# Matching charge and grease on a mixed protein surface

The target is the dinitrogenase iron-molybdenum cofactor biosynthesis domain-containing protein from Thermoprotei. The chosen site poses a mixed chemical problem. Basic side chains, acidic side chains and greasy patches lie close together, so a binder has to place the right charge opposite each charged residue while still covering the hydrophobic surface between them.

Target sequence: MKVAAPVAKRGKELLLFPHFGRAPYFAFAEVEEGKVISVEVVENSYKEHEHGRGGGVLGLILSRKPECLVALGMGERAFEQLAEEGVKVYFYPSKEGEMPPFEQAIEAVVSGKLKEATEAVEAEEEHRGHHNRNEE

The binder is a small helical protein of 74 residues.

Starting binder sequence: QSLSEELREEMRELIRLFARLPEEQAEEQYRRFLAELRRIIAQATDPDEREEYIDIKSEFMTEFLRFLDEREQQ

A model of the two together, with the target as the first chain:
């Protein structure tokens, strides 16, 4: 099973990054029998998408054929496109400003602690914030 | 001067300040500016301006990680 995630680096440590399209990297973990056997880290050259090329980040992700993606949040359009391509999306809970370790997020997906998402969720949720879901 | 330019100047000042602050104080300044950026992003109505604020926030978060890493590697 291959699991993708938007990440930043702190030294050798990979951390989930809240802004999906702005993540400095994407990590792809190969998981076998509940264990991570390898991790590929790819620099996100599309984090500055100023030229209407749309889908550059999604192309980077889909080219690695992940079965799942775990994130802190993403926009509605990105979510719909990943779901249409058959990628199962999970959202990892986090507090304001927190960037949880990538390994903990993978373990949560693999252990079944996260539910597959049915709709997009914005990173760093506001207090009881279901009003203004169209805002980030 | 635009709000984006003001925020970038504030970000740069904070990043320079991190080098002179105890880690706990640097974390507090980090959280304060991050909260301000979140409010500005949530209230932004112009999509282009909102994207620029998200860029600033993303850069600020990345720079803070670099600061923490440098502090550990002394």
């Amino acid at each position: 099973m291959k699991v993708a995630a938007p990440v930043a680096k702190r030294g050798k440590e990979l951390l989930l990054f809240p802004h999906f399209g702005r993540a400095p990297y994407f990590a792809f973990a190969e998981v076998e029998e509940g264990k991570v056997i390898s991790v590929e880290v790819v620099e996100n050259s599309y984090k500055e998408h100023e030229h209407g090329r749309g889908g550059g980040v999604l192309g980077l992700i889909l080219s690695r054929k992940p079965e799942c993606l775990v994130a802190l949040g993403m926009g509605e359009r990105a979510f719909e496109q990943l779901a249409e391509e058959g990628v199962k999306v999970y959202f990892y809970p986090s507090k304001e400003g927190e960037m949880p370790p990538f390994e903990q997020a993978i373990e949560a997906v693999v252990s079944g602690k996260l539910k597959e998402a049915t709709e997009a969720v914005e990173a760093e949720e506001e207090h009881r914030g279901h009003h203004n879901r169209n805002e980030e | 001067q635009s709000l984006s330019e003001e925020l970038r100047e504030e970000m740069r000042e904070l990043i320079r300040l991190f080098a002179r602050l105890p880690e706990e104080q640097a974390e507090e300044q980090y959280r304060r500016f991050l909260a301000e950026l979140r409010r500005i992003i949530a209230q932004a109505t112009d999509p282009d301006e909102r994207e620029e604020y998200i860029d600033i926030k993303s850069e600020f978060m990345t720079e803070f990680l670099r600061f923490l890493d440098e502090r550990e590697q002394q």

On the target, Arg10 and Arg22 carry positive charge, and Glu96 and Glu124 carry negative charge. Leu15, Phe17, Pro18, Pro24 and Met99 offer greasy surface. The binder's third helix supplies most of the starting contacts. Its Glu51 and Asp55 pair with target Arg22, its Lys57 reaches target His19 and Glu124, and its Met61, Leu65 and Leu68 cover hydrophobic ground and the side chain of target Arg10. From the second helix, binder Arg38 meets target Glu96.

Structures and binding effects alike are computed here, not measured, and any of them may be mistaken.

Each variant below is compared with the parent sequence, meaning the best design reached so far.

## 1. Arg38Asn

This substitution replaces a long, charged side chain on the binder's second helix with a short, neutral one. The predicted effect is positive, and Asn38 enters the parent sequence. Arg38 forms a salt bridge with target Glu96 and rests against it. Asn38 keeps the contact but exchanges the salt bridge for a hydrogen bond. A polar side chain that can hydrogen-bond apparently satisfies this acid without a full charge, although the contacts alone do not show why it should do better.

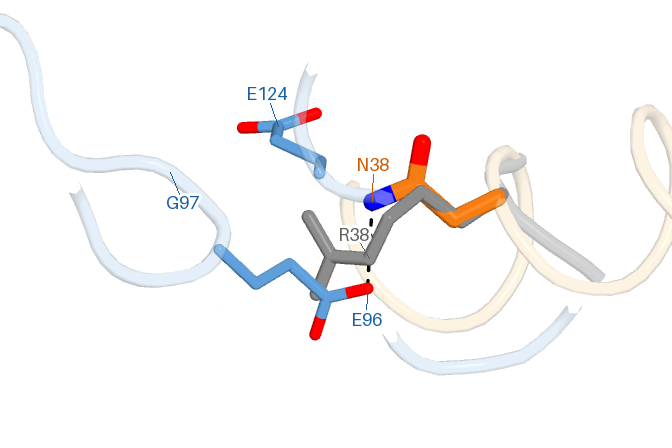
Binder Arg38Asn beside target Glu96, Gly97 and Glu124, with the old side chain in gray, the new one in orange and the target's residues in blue. In every panel, a dashed line is a polar contact in that particular model; the text follows the consensus of the predictions, so the two can differ.

## 2. Ser58Ala

Here a small polar residue on the third helix loses its hydroxyl group. The substitution is predicted to be very harmful, so Ser58 stays. In the parent sequence, Ser58 sits against target Phe17 and Arg22. With Ala58, the model finds no reliable placement for the binder, so there are no new contacts to compare. Losing a polar group near Arg22 may matter, but so small a change does not readily account for so large a drop.

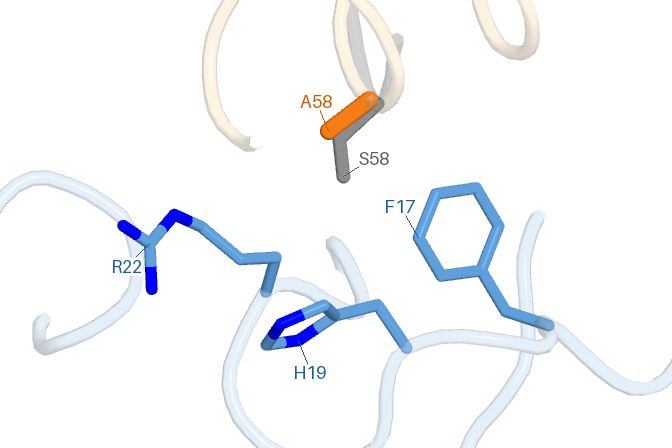
Binder Ser58Ala near target Phe17, His19 and Arg22.

## 3. Arg39Leu

A charged residue on the second helix becomes a greasy one. Predicted affinity falls sharply, and the parent sequence keeps Arg39. This arginine has no lasting contact with the target, and the leucine variant yields no dependable bound arrangement. The interface contacts therefore leave the result unexplained. The position matters to the prediction even though it does not visibly touch the target.

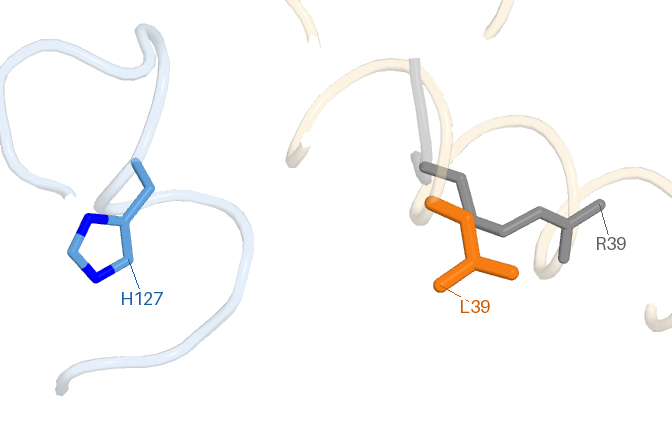
Binder Arg39Leu, drawn with target His127.

## 4. Asp55Gln

On the third helix, an acid gives way to a neutral amide. The predicted effect is strongly negative, and Asp55 is retained. Asp55 forms a salt bridge with target Arg22. Glutamine is polar but carries no charge, so it cannot replace that ionic pairing. This loss is a likely contributor to the fall, though the model gives no trustworthy pose in which to see what Gln55 does instead.

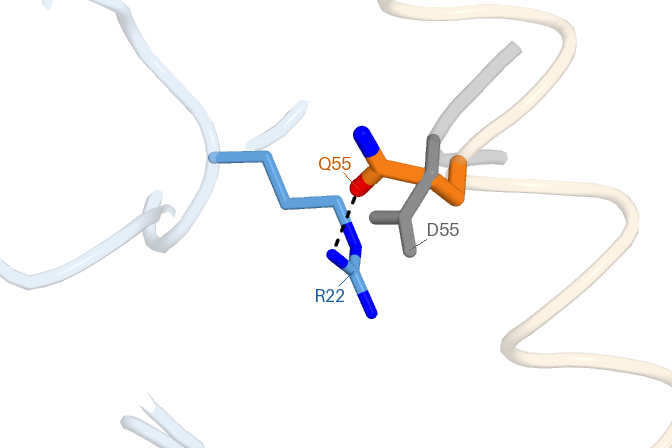
Binder Asp55Gln facing target Arg22.

## 5. Thr62Ser

This substitution removes one methyl group from a third-helix side chain. Predicted affinity decreases greatly, and the parent sequence is unchanged. Thr62 has only a marginal contact with target Phe17 and Pro24, both hydrophobic. Serine offers them even less greasy surface, which fits the direction of the result. Its size is harder to explain, since so little contact was there to lose and the variant's position on the target is uncertain.

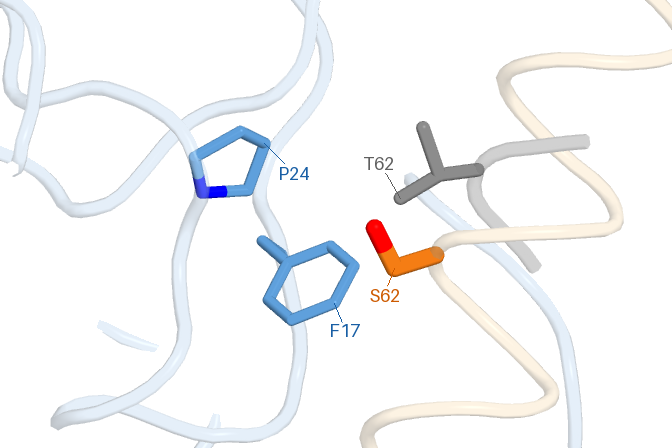
Binder Thr62Ser next to target Phe17 and Pro24.

## 6. Arg50Leu

Another arginine, this time on the third helix, is exchanged for leucine. The variant is predicted to be far weaker, so Arg50 remains. Arg50 makes no stable contact with the target, and the model cannot place the Leu50 variant with confidence. No lost interaction explains the outcome. As at position 39, a residue without a visible role at the interface proves costly, in the prediction, to replace with a greasy one.

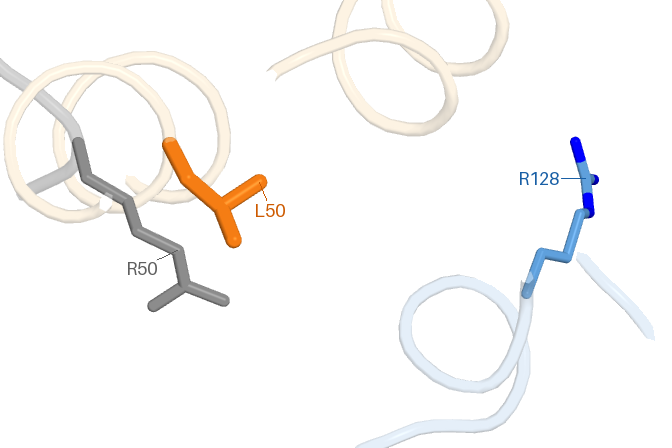
Binder Arg50Leu, shown with target Arg128.

## 7. Asp69Pro

An acid on the third helix is replaced by proline. The substitution is predicted to be severely harmful, and Asp69 stays in place. The Asp69 side chain hydrogen-bonds to the backbone of target Gly11. Proline cannot make that side-chain bond, and it tends to disrupt helices. Either effect could contribute to the loss of a reliable pose, and this variant cannot separate them.

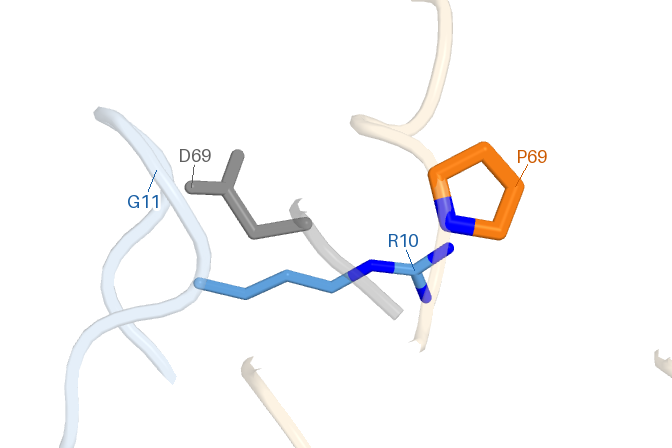
Binder Asp69Pro near target Arg10 and Gly11, with the variant laid onto the earlier design's pose.

## 8. Ala35Gln, Ile54Val and Glu72Arg

Three substitutions arrive together: one on the second helix and two on the third. Their combined predicted effect is strongly negative, and none is carried forward. Ala35 grazes target Glu96, Ile54 lies against target His19 and Arg22, and Glu72 forms a salt bridge with target Arg10. Arg72 would put positive charge where a negative partner had been, a plausible source of harm. The variant has no dependable pose, however, and the three contributions cannot be separated.

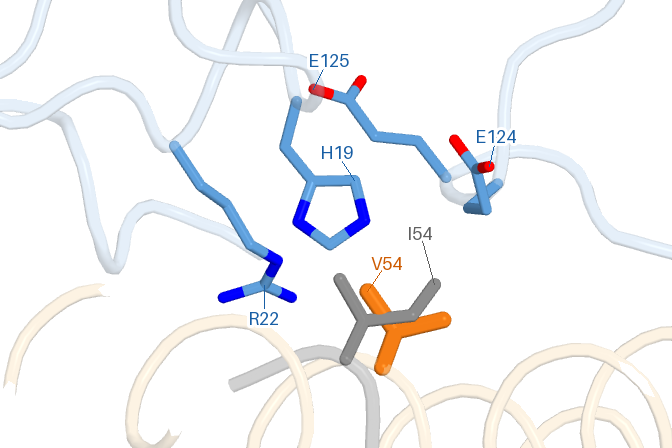
The Ile54Val part of the variant, with target His19, Arg22, Glu124 and Glu125.

## 9. Leu34Pro, Arg39Glu and Ile54Thr

This variant combines two second-helix substitutions with one on the third helix. Predicted affinity falls steeply, and the parent sequence is kept. Leu34 covers target Glu96 and Gly97, Arg39 has no steady target contact, and Ile54 again rests on His19 and Arg22. Proline within a helix is a plausible cause of trouble. Still, the altered charge at 39 and the more polar side chain at 54 change at the same time, and the model offers no firm pose to help assign blame.

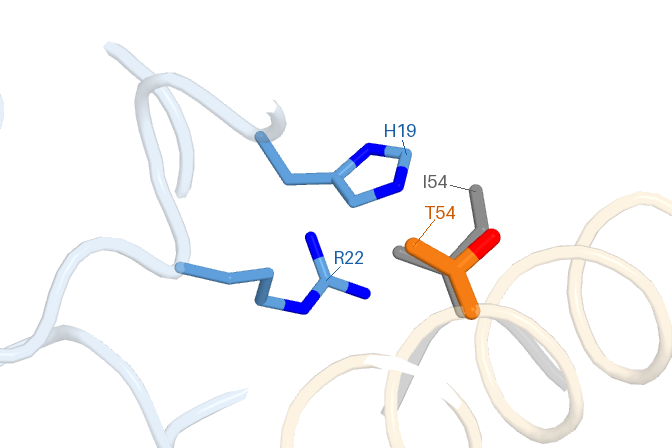
The Ile54Thr part of the variant beside target His19 and Arg22, laid onto the earlier design's pose.

## 10. Leu65Tyr

On the third helix, a compact greasy side chain becomes a large aromatic one. Predicted affinity decreases, and Leu65 is retained. Leu65 contacts target Leu15 and Met99, whereas Tyr65 touches Ala8 and Met99 as the whole binder shifts. Glu27 gains a salt bridge with target Arg10, and Thr62 gains a hydrogen bond to the backbone of Arg22. In exchange, Asn38 loses its contact with Glu96, and the Glu51 backbone loses its hydrogen bond to Arg22. The bulkier ring probably fits less well in the original arrangement.

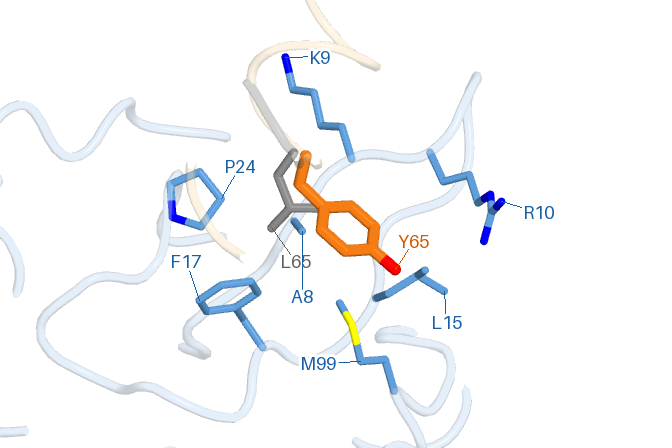
Binder Leu65Tyr with target Ala8, Lys9, Arg10, Leu15, Phe17, Pro24 and Met99, the old binder laid onto the new pose.

## 11. Glu72Asp

This substitution shortens an acidic side chain on the third helix while keeping its charge. It is predicted to be helpful, and Asp72 joins the parent sequence. Both Glu72 and Asp72 form a salt bridge with target Arg10. The retained charge explains why the pairing survives, but the contacts do not reveal why the shorter acid is better.

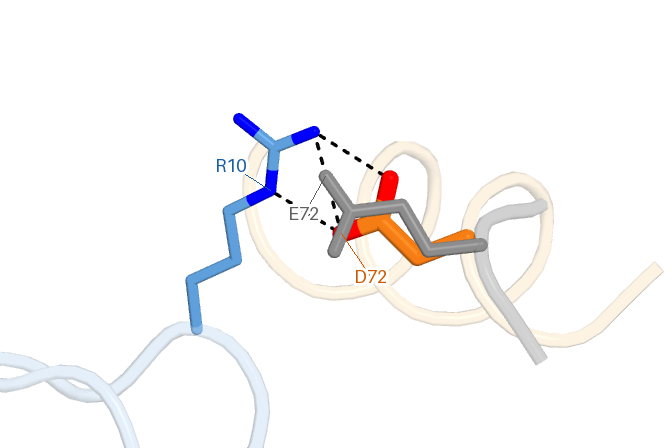
Binder Glu72Asp opposite target Arg10.

## 12. Lys57His

Lysine on the third helix becomes histidine. The predicted effect is negative, so Lys57 stays. Both side chains touch target His19 and hydrogen-bond to it. Lys57 also forms a salt bridge with target Glu124, which His57 does not. Losing that charge pairing is the clearest likely reason for the decline.

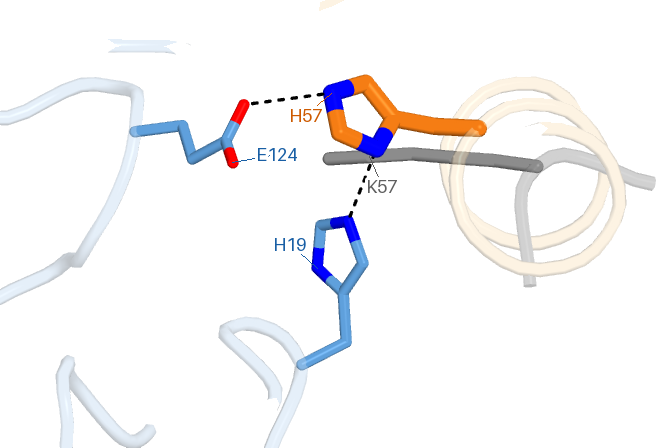
Binder Lys57His with target His19 and Glu124.

## 13. Glu23Ile, Ala42Arg and Met61Ile

Two substitutions on the second helix are combined with one on the third. Predicted affinity rises, and all three enter the parent sequence. Glu23 only brushes target Arg10, and Ile23 has no steady contact. Ala42 touches nothing on the target, while Arg42 forms a salt bridge with Glu96. Met61 covers Pro18 and Met99, and Ile61 adds Phe17. Elsewhere, Asp69 gains a salt bridge with Arg10, and Leu65 moves from Leu15 to Arg10. The new charge pairing and greasy contact may both help, but the gain belongs to the combination.

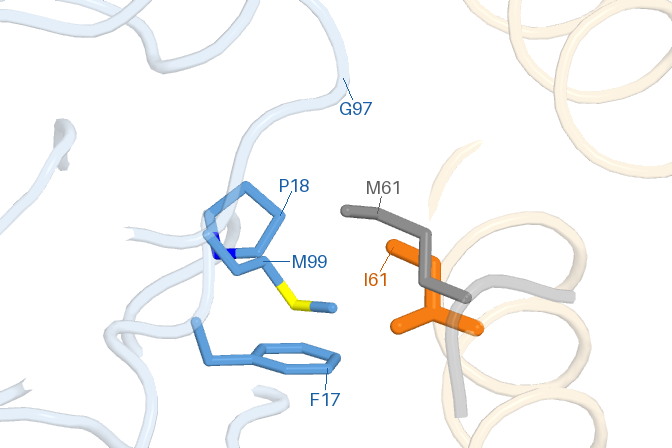
The Met61Ile part of the variant near target Phe17, Pro18, Gly97 and Met99.

## 14. Leu68Gln

A greasy third-helix residue becomes a neutral polar one. Predicted affinity falls, and the parent sequence keeps Leu68. Leu68 lies against target Arg10. Gln68 does too, and adds a hydrogen bond. Yet Asp69 gives up its salt bridge with Arg10 for contact with Gly11, while Ile54 and Ser58 lose contact with Arg22. The added hydrogen bond apparently does not repay these losses.

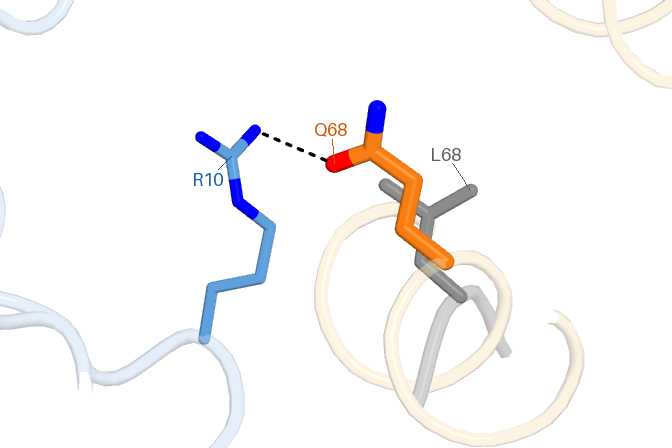
Binder Leu68Gln against target Arg10.

## 15. Thr62Ile

Position 62 is revisited with a larger, fully hydrophobic side chain. The predicted effect is positive, and Ile62 becomes part of the parent sequence. Thr62 makes only slight contact with target Phe17 and Pro24, but Ile62 settles firmly against both. Greasy surface meeting greasy surface is a likely reason. Arg42 also gains contact with target Glu124.

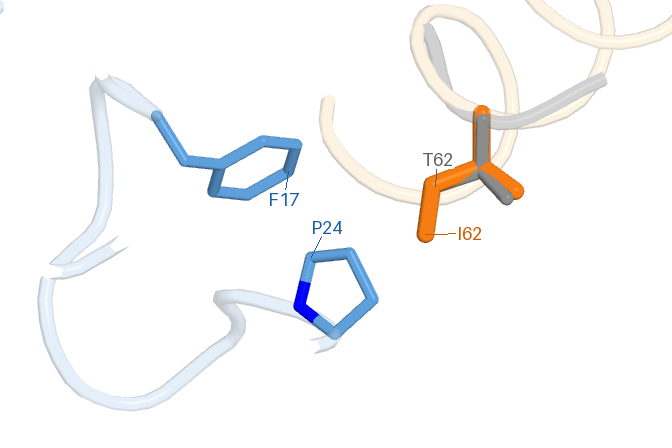
Binder Thr62Ile with target Phe17 and Pro24.

## 16. Leu68Lys

Position 68 now receives a positive charge. The substitution is predicted to be very harmful, and Leu68 remains. Lys68 still touches target Arg10, but the two like charges sit close together and should repel. Asp69 loses its salt bridge with Arg10, the Glu51 backbone loses its hydrogen bond to Arg22, and Lys57 no longer rests on His19.

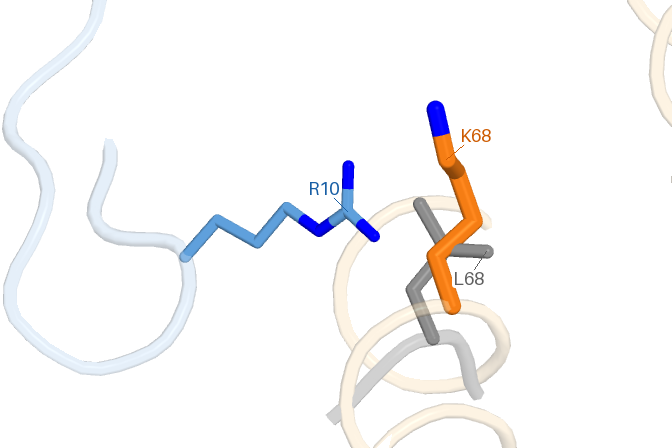
Binder Leu68Lys close to target Arg10.

## 17. Tyr30Phe

On the second helix, tyrosine loses its hydroxyl but keeps its aromatic ring. Predicted affinity decreases, so Tyr30 is kept. Its light contact with target Met99 disappears in the Phe30 variant. Ile41 and Arg42 lose contact with Glu124, while Arg42 picks up Glu125. These shifts accompany the decline, but they do not show how the missing hydroxyl would cause it.

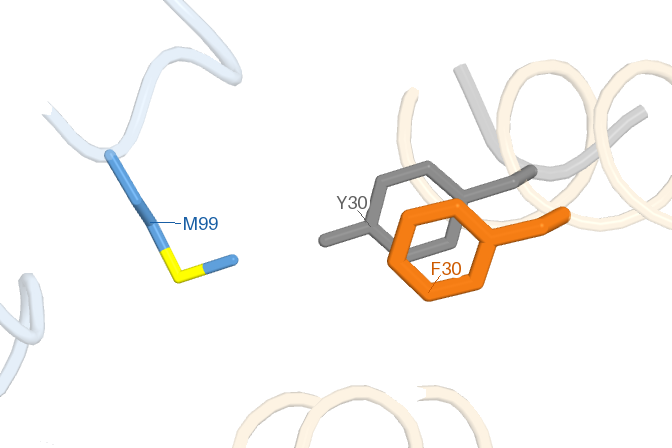
Binder Tyr30Phe beside target Met99.

## 18. Ile62Met

Isoleucine at position 62 gives way to methionine, another hydrophobic residue. The predicted effect is negative, and Ile62 stays. Met62 retains contact with target Pro24 but loses Phe17, a likely reason for the weaker result. Leu65 also loses Arg10, and both Ile41 and Arg42 lose Glu124, though Arg42 now touches Glu126.

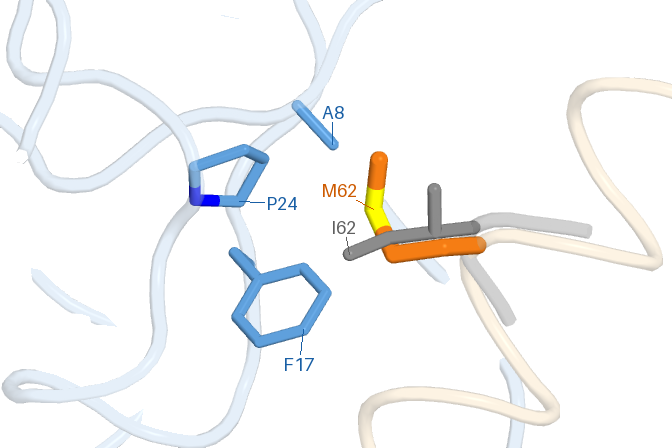
Binder Ile62Met with target Ala8, Phe17 and Pro24.

## The resulting design and what the site favors

The best design is the Thr62Ile variant, which also carries Arg38Asn, Glu72Asp, Glu23Ile, Ala42Arg and Met61Ile. Its predicted affinity is much higher than that of the starting binder.

Final binder sequence: QSLSEELREEMRELIRLFARLPIEQAEEQYRRFLAELNRIIRQATDPDEREEYIDIKSEFIIEFLRFLDERDQQ

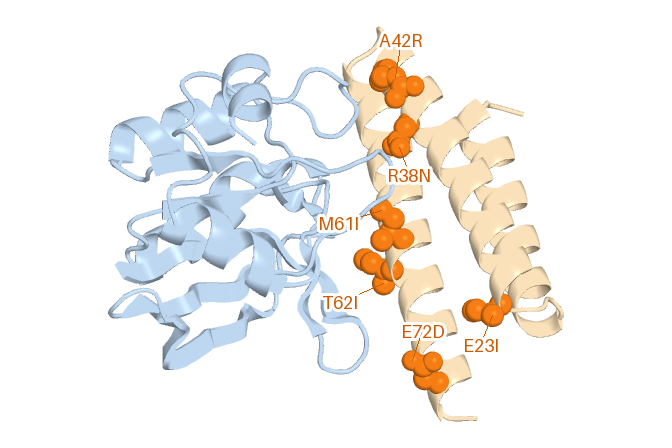
The whole final complex, with the target in pale blue, the binder in pale orange and the side chains that differ from the start as orange spheres.

The predictions favor acids opposite the target's arginines. Asp55 and Glu51 face Arg22, and losing the charge at 55 is costly. Asp69 and Asp72 face Arg10. Leucine suits position 68 beside that arginine better than glutamine, and much better than lysine, whose positive charge is best avoided there.

Near Glu96 and Glu124, the favored side chains are polar or basic: Asn38, Arg42 and Lys57. The case for Arg42 is less certain because it was tested only in combination.

The greasy patch favors compact hydrophobic residues. Ile62 does better than threonine or methionine, and serine fares badly in an earlier background. Leu65 is preferred to tyrosine. Ile61 looks suitable, but its own contribution is not isolated. The same doubt covers Ile54, whose replacements were tested only alongside other changes.

The predictions also advise caution at Ser58, Tyr30, Arg39 and Arg50, where substitutions do harm that the contacts cannot fully explain. Proline is best kept out of the contacting helices: both variants containing it do much worse, though one also carries other changes.